# A minibinder at an arginine of a DUF4913 protein

One arginine, on a loop of the target, offered a binder several things at once: a charge to pair with, hydrogen bonds and a long side chain to lean against. The target was a DUF4913 domain-containing protein from Actinomycetes, and its partner was a 65-residue helical minibinder. Every structure and binding change here was predicted by computation rather than observed.

Target sequence: MNRPGGTDYADALAALAALTEAPAEAPTAGAEGTRPGEPADDEAELYFGSVDEFVREVIVPMYRRKVGPRGGRRWSAQWWRNAEAVSRLDSLWRAWEHLRLDGATGMSTWWRDHADYHMNALFDPDGPFAASTDENKAGEPLPYASPPPGLFTDVRSA

Starting binder: GPSAKEQMRNHNIKVLEEELMEADPEHYDRISEIIKKLPSEVLEKVVEGFDDEELLAFFEELKKQ

This is the structural model for those sequences.
């Protein structure tokens, strides 16, 4: 019954009608950094196969902070809807894959220089999740919902 | 490589296409082609602002195109 964004929905449909009467530029066709089905030389050795697996297995259960609309931190269970968040979390994942191999200082460097930096940016009340109402309790894992199948394919088994 | 704007556009299209596959696989090919032609501003509003019911209604509206 409570549908947030009722005015936003009508506004988006009106914008769609106005914009689709004059078709946009053709979408950027098929430009991809890596061909589907061909892992890069190092990707077969990754511990996780996707940013989703990394977020679900590492970030959500380990980076426990109280989040919610009334506090100082925002987070969305549907983090994968936000392009900035995906880019930052993908960067955290790949840095984790590299730094975990340095037994002397790798994980300390990852926590201080990568995880805390990007997670603080994501938690910013004015940041990518500013509109999120997802919340947890102190000490609980971050909220998480699975992305649609196919959004993140396993790069190891290409 | 693609610009940051192209990367965001490509991500938003992929989110909508994967949601569409769950919602209406029968009409996937047709609706997906329409999604790929939408302006980036529309894609962003839909992906970032629509809940599940609004998204399903949006796919139904695209089907009428």

That arginine, R81, formed a salt bridge with binder D52 and hydrogen bonds with the backbone of binder V47 and F50. The binder's first helix ran past target W80, A83 and V86 and the loop from P148 to L151, while its fourth helix met target Y9, L13 and L16. All swaps were in the binder, and each variant was built on and compared with the best design so far.

## V15A+L55E+A57E+L62V

V15A+L55E+A57E+L62V was predicted to be severely damaging. Binder V15 had rested against target R81 and L151, A57 against target Y9, and L62 against target L16, while L55 only grazed R81. The variant could not be placed reliably. Smaller side chains and new charges may have eroded nonpolar contact, but no single swap could be blamed.

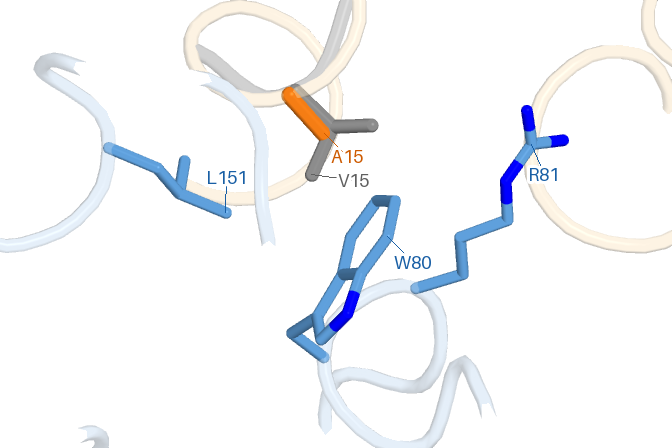
V15A overlaid on the earlier pose, with the old side chain gray, the new one orange and target W80, R81 and L151 blue. In every panel, a dashed line is a polar contact in that particular model; some don't hold up in repeat predictions, and the text doesn't count them.

## E22K+L62R

E22K+L62R came out far behind in the prediction. Binder E22 had touched target P149, and the variant had no dependable pose. Reversing that charge, or bringing arginine up to the target's hydrophobic L16, could have been responsible.

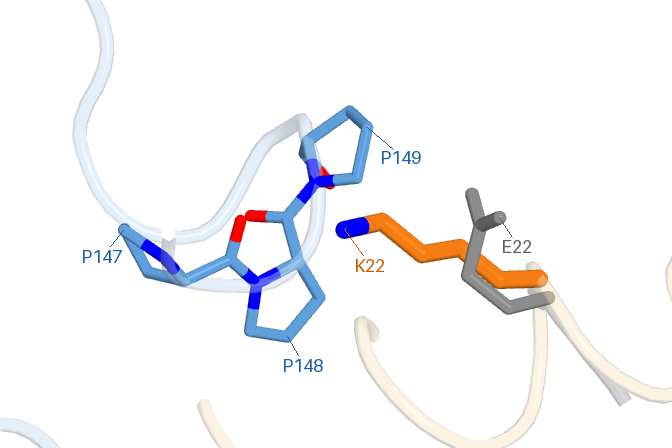
E22K on the earlier pose, with target P147, P148 and P149.

## E6H+K14Q+E18D+E22Y

E6H+K14Q+E18D+E22Y was expected to reduce affinity sharply. Binder E6 had only brushed target T28, but K14, E18 and E22 lined the target's proline-rich loop, with K14 hydrogen-bonding to the L151 backbone. Reshaping this face perhaps spoiled the fit, although the new contacts were uncertain.

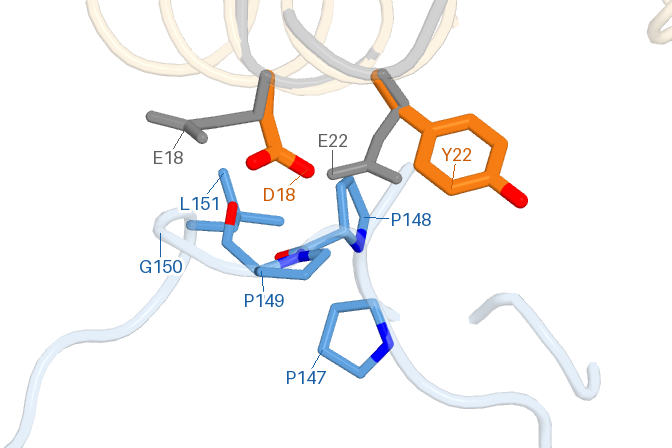
E18D+E22Y on the earlier pose, beside target P147 through L151.

## K14L+E54F

K14L+E54F was predicted to impair binding greatly. Leucine could not supply lysine's side-chain hydrogen bond to target L151. Phenylalanine might have suited target Y9, which binder E54 had contacted, but no trustworthy arrangement emerged to support that.

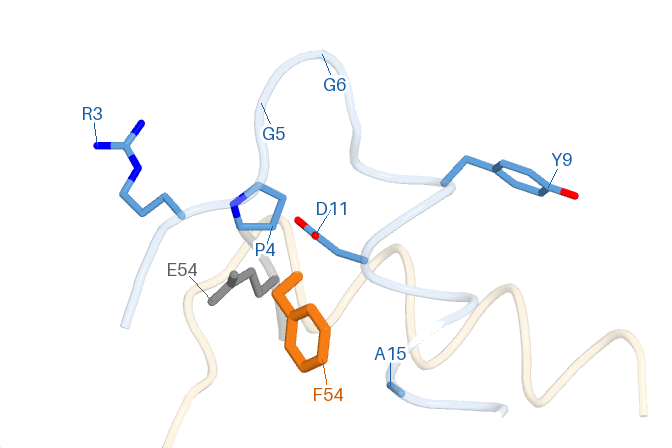
E54F with nearby target residues, including G5, Y9 and D11.

## M8V+H11N

The prediction put M8V+H11N far behind. Binder M8 had leaned on target A83, while H11 lay against target A83 and V86 and hydrogen-bonded to the W80 backbone. The pose became unclear, and plausibly the shorter replacements could not cover this patch.

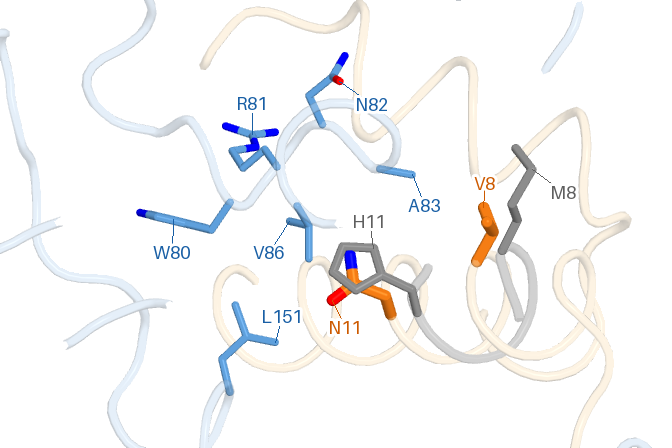
M8V+H11N with target W80 through A83, V86 and L151.

## H11V+E18Y+K37I+D52Y

Affinity was expected to fall steeply with H11V+E18Y+K37I+D52Y. Valine could not reproduce histidine's hydrogen bond to target W80, nor tyrosine the salt bridge from binder D52 to target R81. Either loss might have mattered, as might extra bulk at binder position 18. Binder K37 had scarcely reached the target, and the variant's contacts were unresolved.

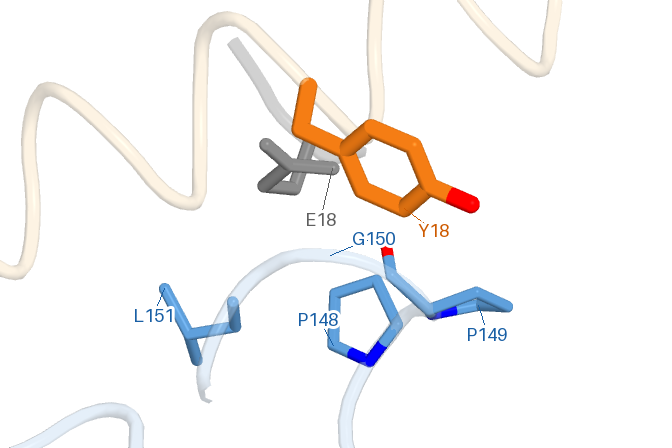
E18Y on the earlier pose, beside target P148 through L151.

## E6F+E22S+A57M+L62V

E6F+E22S+A57M+L62V was predicted to be damaging, though less drastically. The replaced residues had faced target T28, P149, Y9 and L16, respectively. With no reliable pose, a shortened reach toward L16 remained just one possible cause.

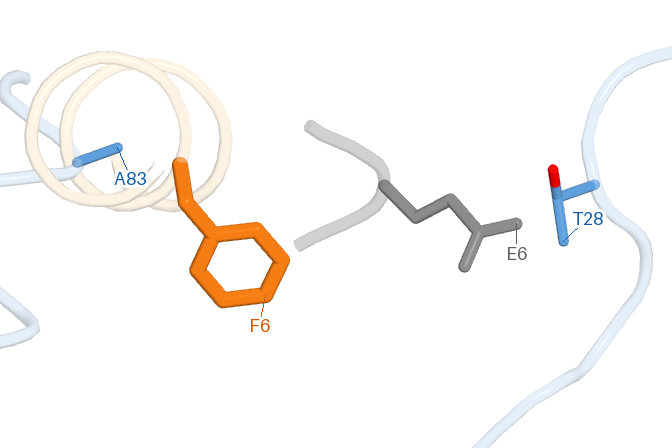
E6F on the earlier pose, with target T28 and A83.

## R9W+K36F

R9W+K36F was expected to reduce affinity substantially. Binder R9 had merely skimmed target P27, and binder K36 had no consistent partner. Two positive residues became aromatic and the placement grew uncertain, but the old contacts did not explain the result.

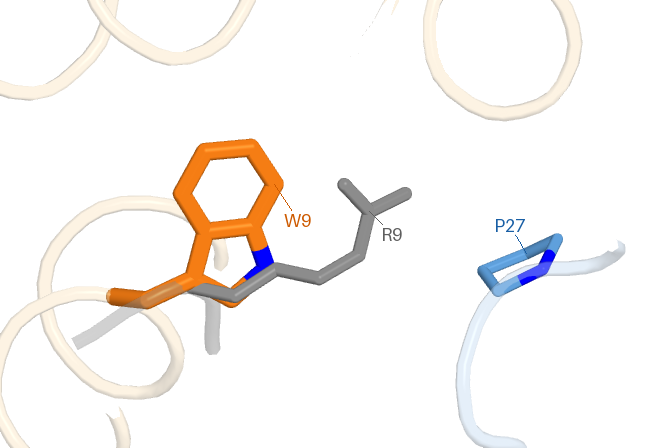
R9W on the earlier pose, near target P27.

## R9M+H11D

R9M+H11D came out far behind in the prediction, without a settled pose. Aspartate put a negative charge where histidine had met the target's nonpolar A83 and V86, probably a poor match. Losing binder R9 may also have contributed.

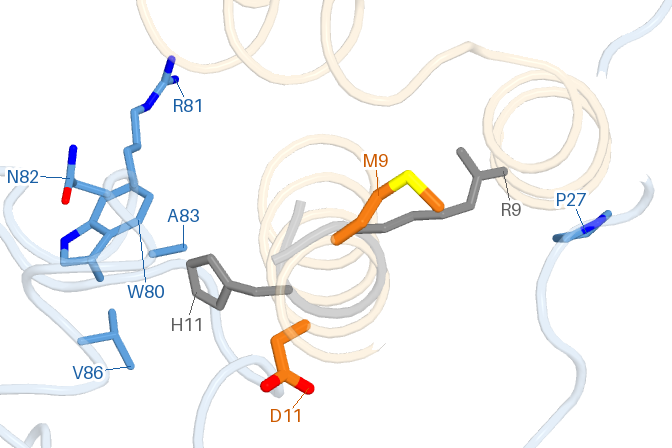
R9M+H11D on the earlier pose, with target P27, W80 through A83 and V86.

## H11N+E18A+G49N+D51S

H11N+E18A+G49N+D51S was predicted to impair binding, so the start remained the best design so far. Binder G49 and D51 had contributed little contact, and E18 had bordered the target's proline-rich loop. The new interface was undefined, with the missing histidine again a reasonable suspect.

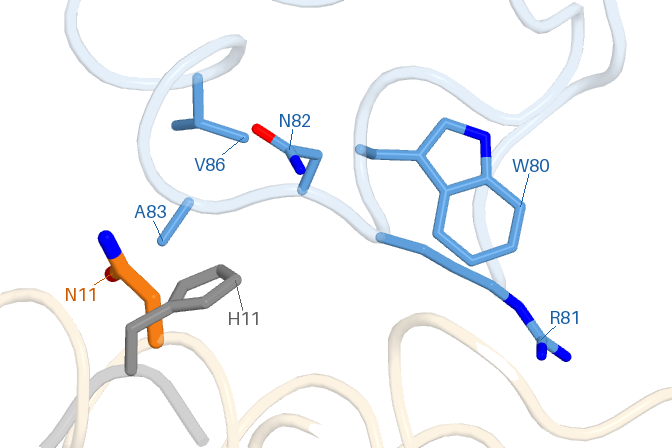
H11N with target W80 through A83 and V86.

## E18A+E19M

E18A+E19M was expected to enhance affinity greatly, and became the best design so far. Binder A18 kept contact with target P148 and L151, and binder M19 with P148. Gone were the salt bridge from binder E19 to target R81 and the contacts of binder K14 with target L151.

Why might giving up a salt bridge pay? Glutamate is costly to pull out of water, so uncharged side chains probably suited this proline and leucine surface better. Neither swap was tested alone.

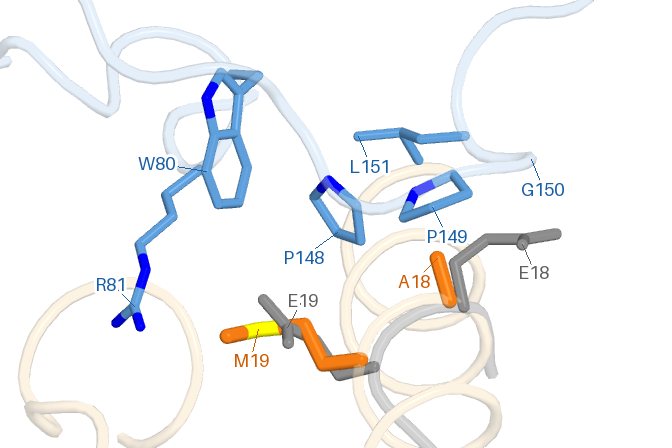
E18A+E19M with target W80, R81 and P148 through L151.

## I13L

I13L was predicted to be tolerated, with essentially no change, and was not carried forward. Neither side chain consistently touched the target. Elsewhere, binder M19 gained contact with target W80, while binder R9 lost a salt bridge and S40 a backbone hydrogen bond, both to target E25. These changes may have offset each other.

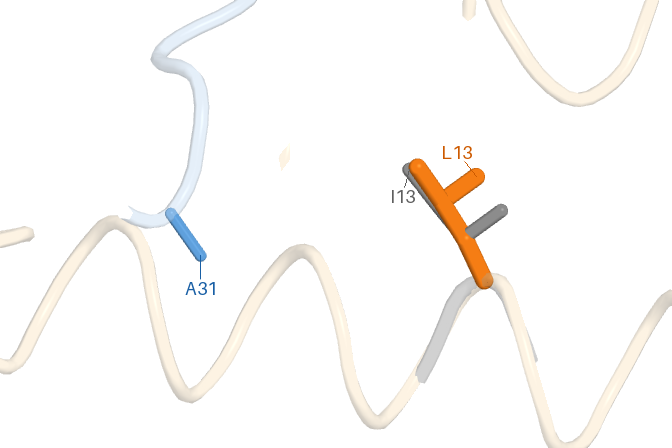
I13L with target A31.

## N10D+A18D+M19V+L55I

N10D+A18D+M19V+L55I was predicted to be highly damaging, and yielded no credible pose. Binder N10 had hydrogen-bonded to target T28, and L55 had hardly met the target. Restoring an acid beside target P148 and shortening the neighbouring methionine plausibly undid the nonpolar fit.

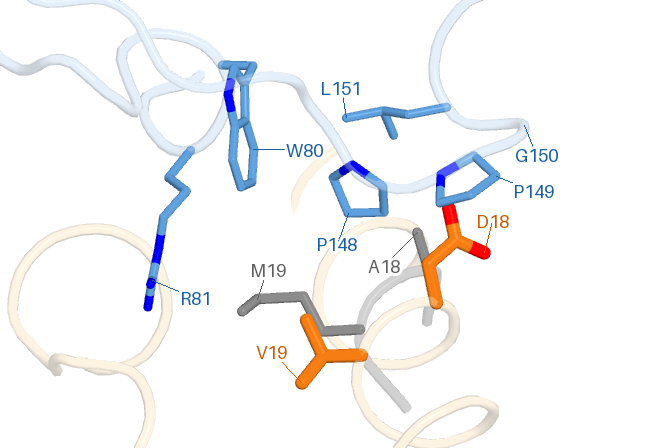
A18D+M19V with target W80, R81 and P148 through L151.

## L55V

L55V came out ahead in the prediction and joined E18A+E19M in the best design so far. Valine, like leucine, only grazed target R81. However, binder V15 gained contact with R81, and binder D52 added a hydrogen bond to target Q78. The smaller side chain may therefore have helped indirectly, by letting other residues settle.

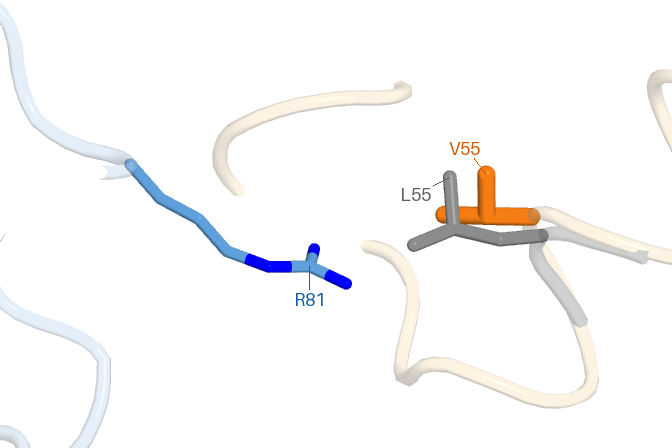
L55V beside target R81.

## L62H

L62H alone was predicted to impair binding severely. Leucine had rested on target L16, whereas histidine found no lasting contact. The binder shifted, and its F50 left target Y9. This suggested a hydrophobic anchor needing leucine's reach, consistent with the earlier variants carrying valine or arginine here.

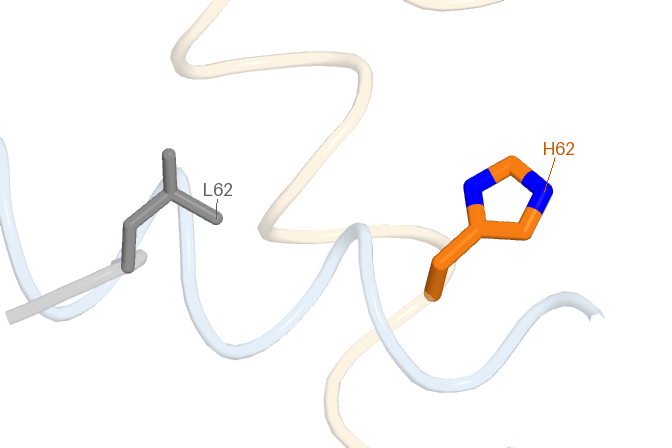
L62H, with the old binder laid onto the new pose.

## M8A+P39S+D51S+A57K

M8A+P39S+D51S+A57K was predicted to be advantageous, and all four swaps were kept. Binder K57 retained contact with target Y9, perhaps offering the ring more hydrocarbon than alanine had. Binder A8 only brushed target A83, both serines stayed peripheral, and binder V15 lost its contact with target R81. The contacts did not clearly explain the gain.

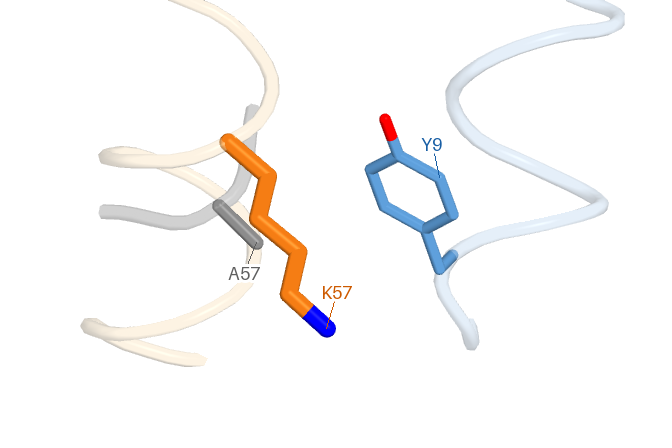
A57K beside target Y9.

## M8A+E18A+E19M+P39S+D51S+L55V+A57K

These accumulated swaps gave the best design overall, with a confidently modelled interface and predicted binding far ahead of the start.

Final binder: GPSAKEQARNHNIKVLEAMLMEADPEHYDRISEIIKKLSSEVLEKVVEGFSDEEVLKFFEELKKQ

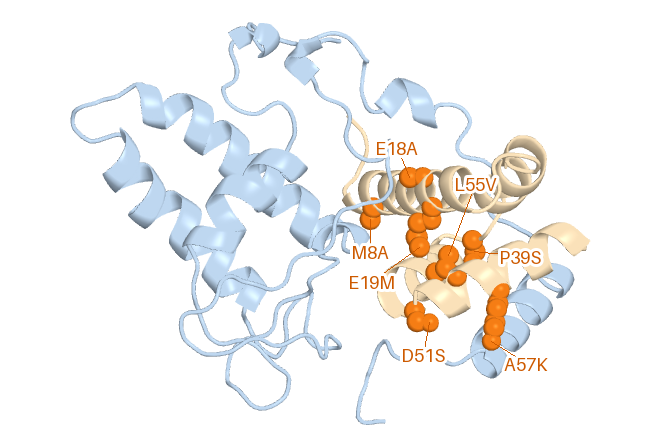
The final complex, with the target pale blue, the binder pale orange and side chains that differ from the start as orange spheres.

So what did this target want? Around target R81, the predictions favored designs that kept an aspartate at binder position 52 and backbone hydrogen bonds from binder V47 and F50. Against target W80, A83 and V86, they favored binder H11, although it was never swapped alone. Toward target P148 and L151, they preferred a nonpolar face of binder V15, A18 and M19.

On the fourth helix, the clearest preferences were leucine at 62, against target L16, and valine over leucine at 55. Binder K57 and E61 lay along target Y9 and L13, while binder R9 and S40 supplied polar partners for target E25. The predictions argued against acids at binder positions 18 and 19, against replacing H11, and against a shorter or polar side chain at 62.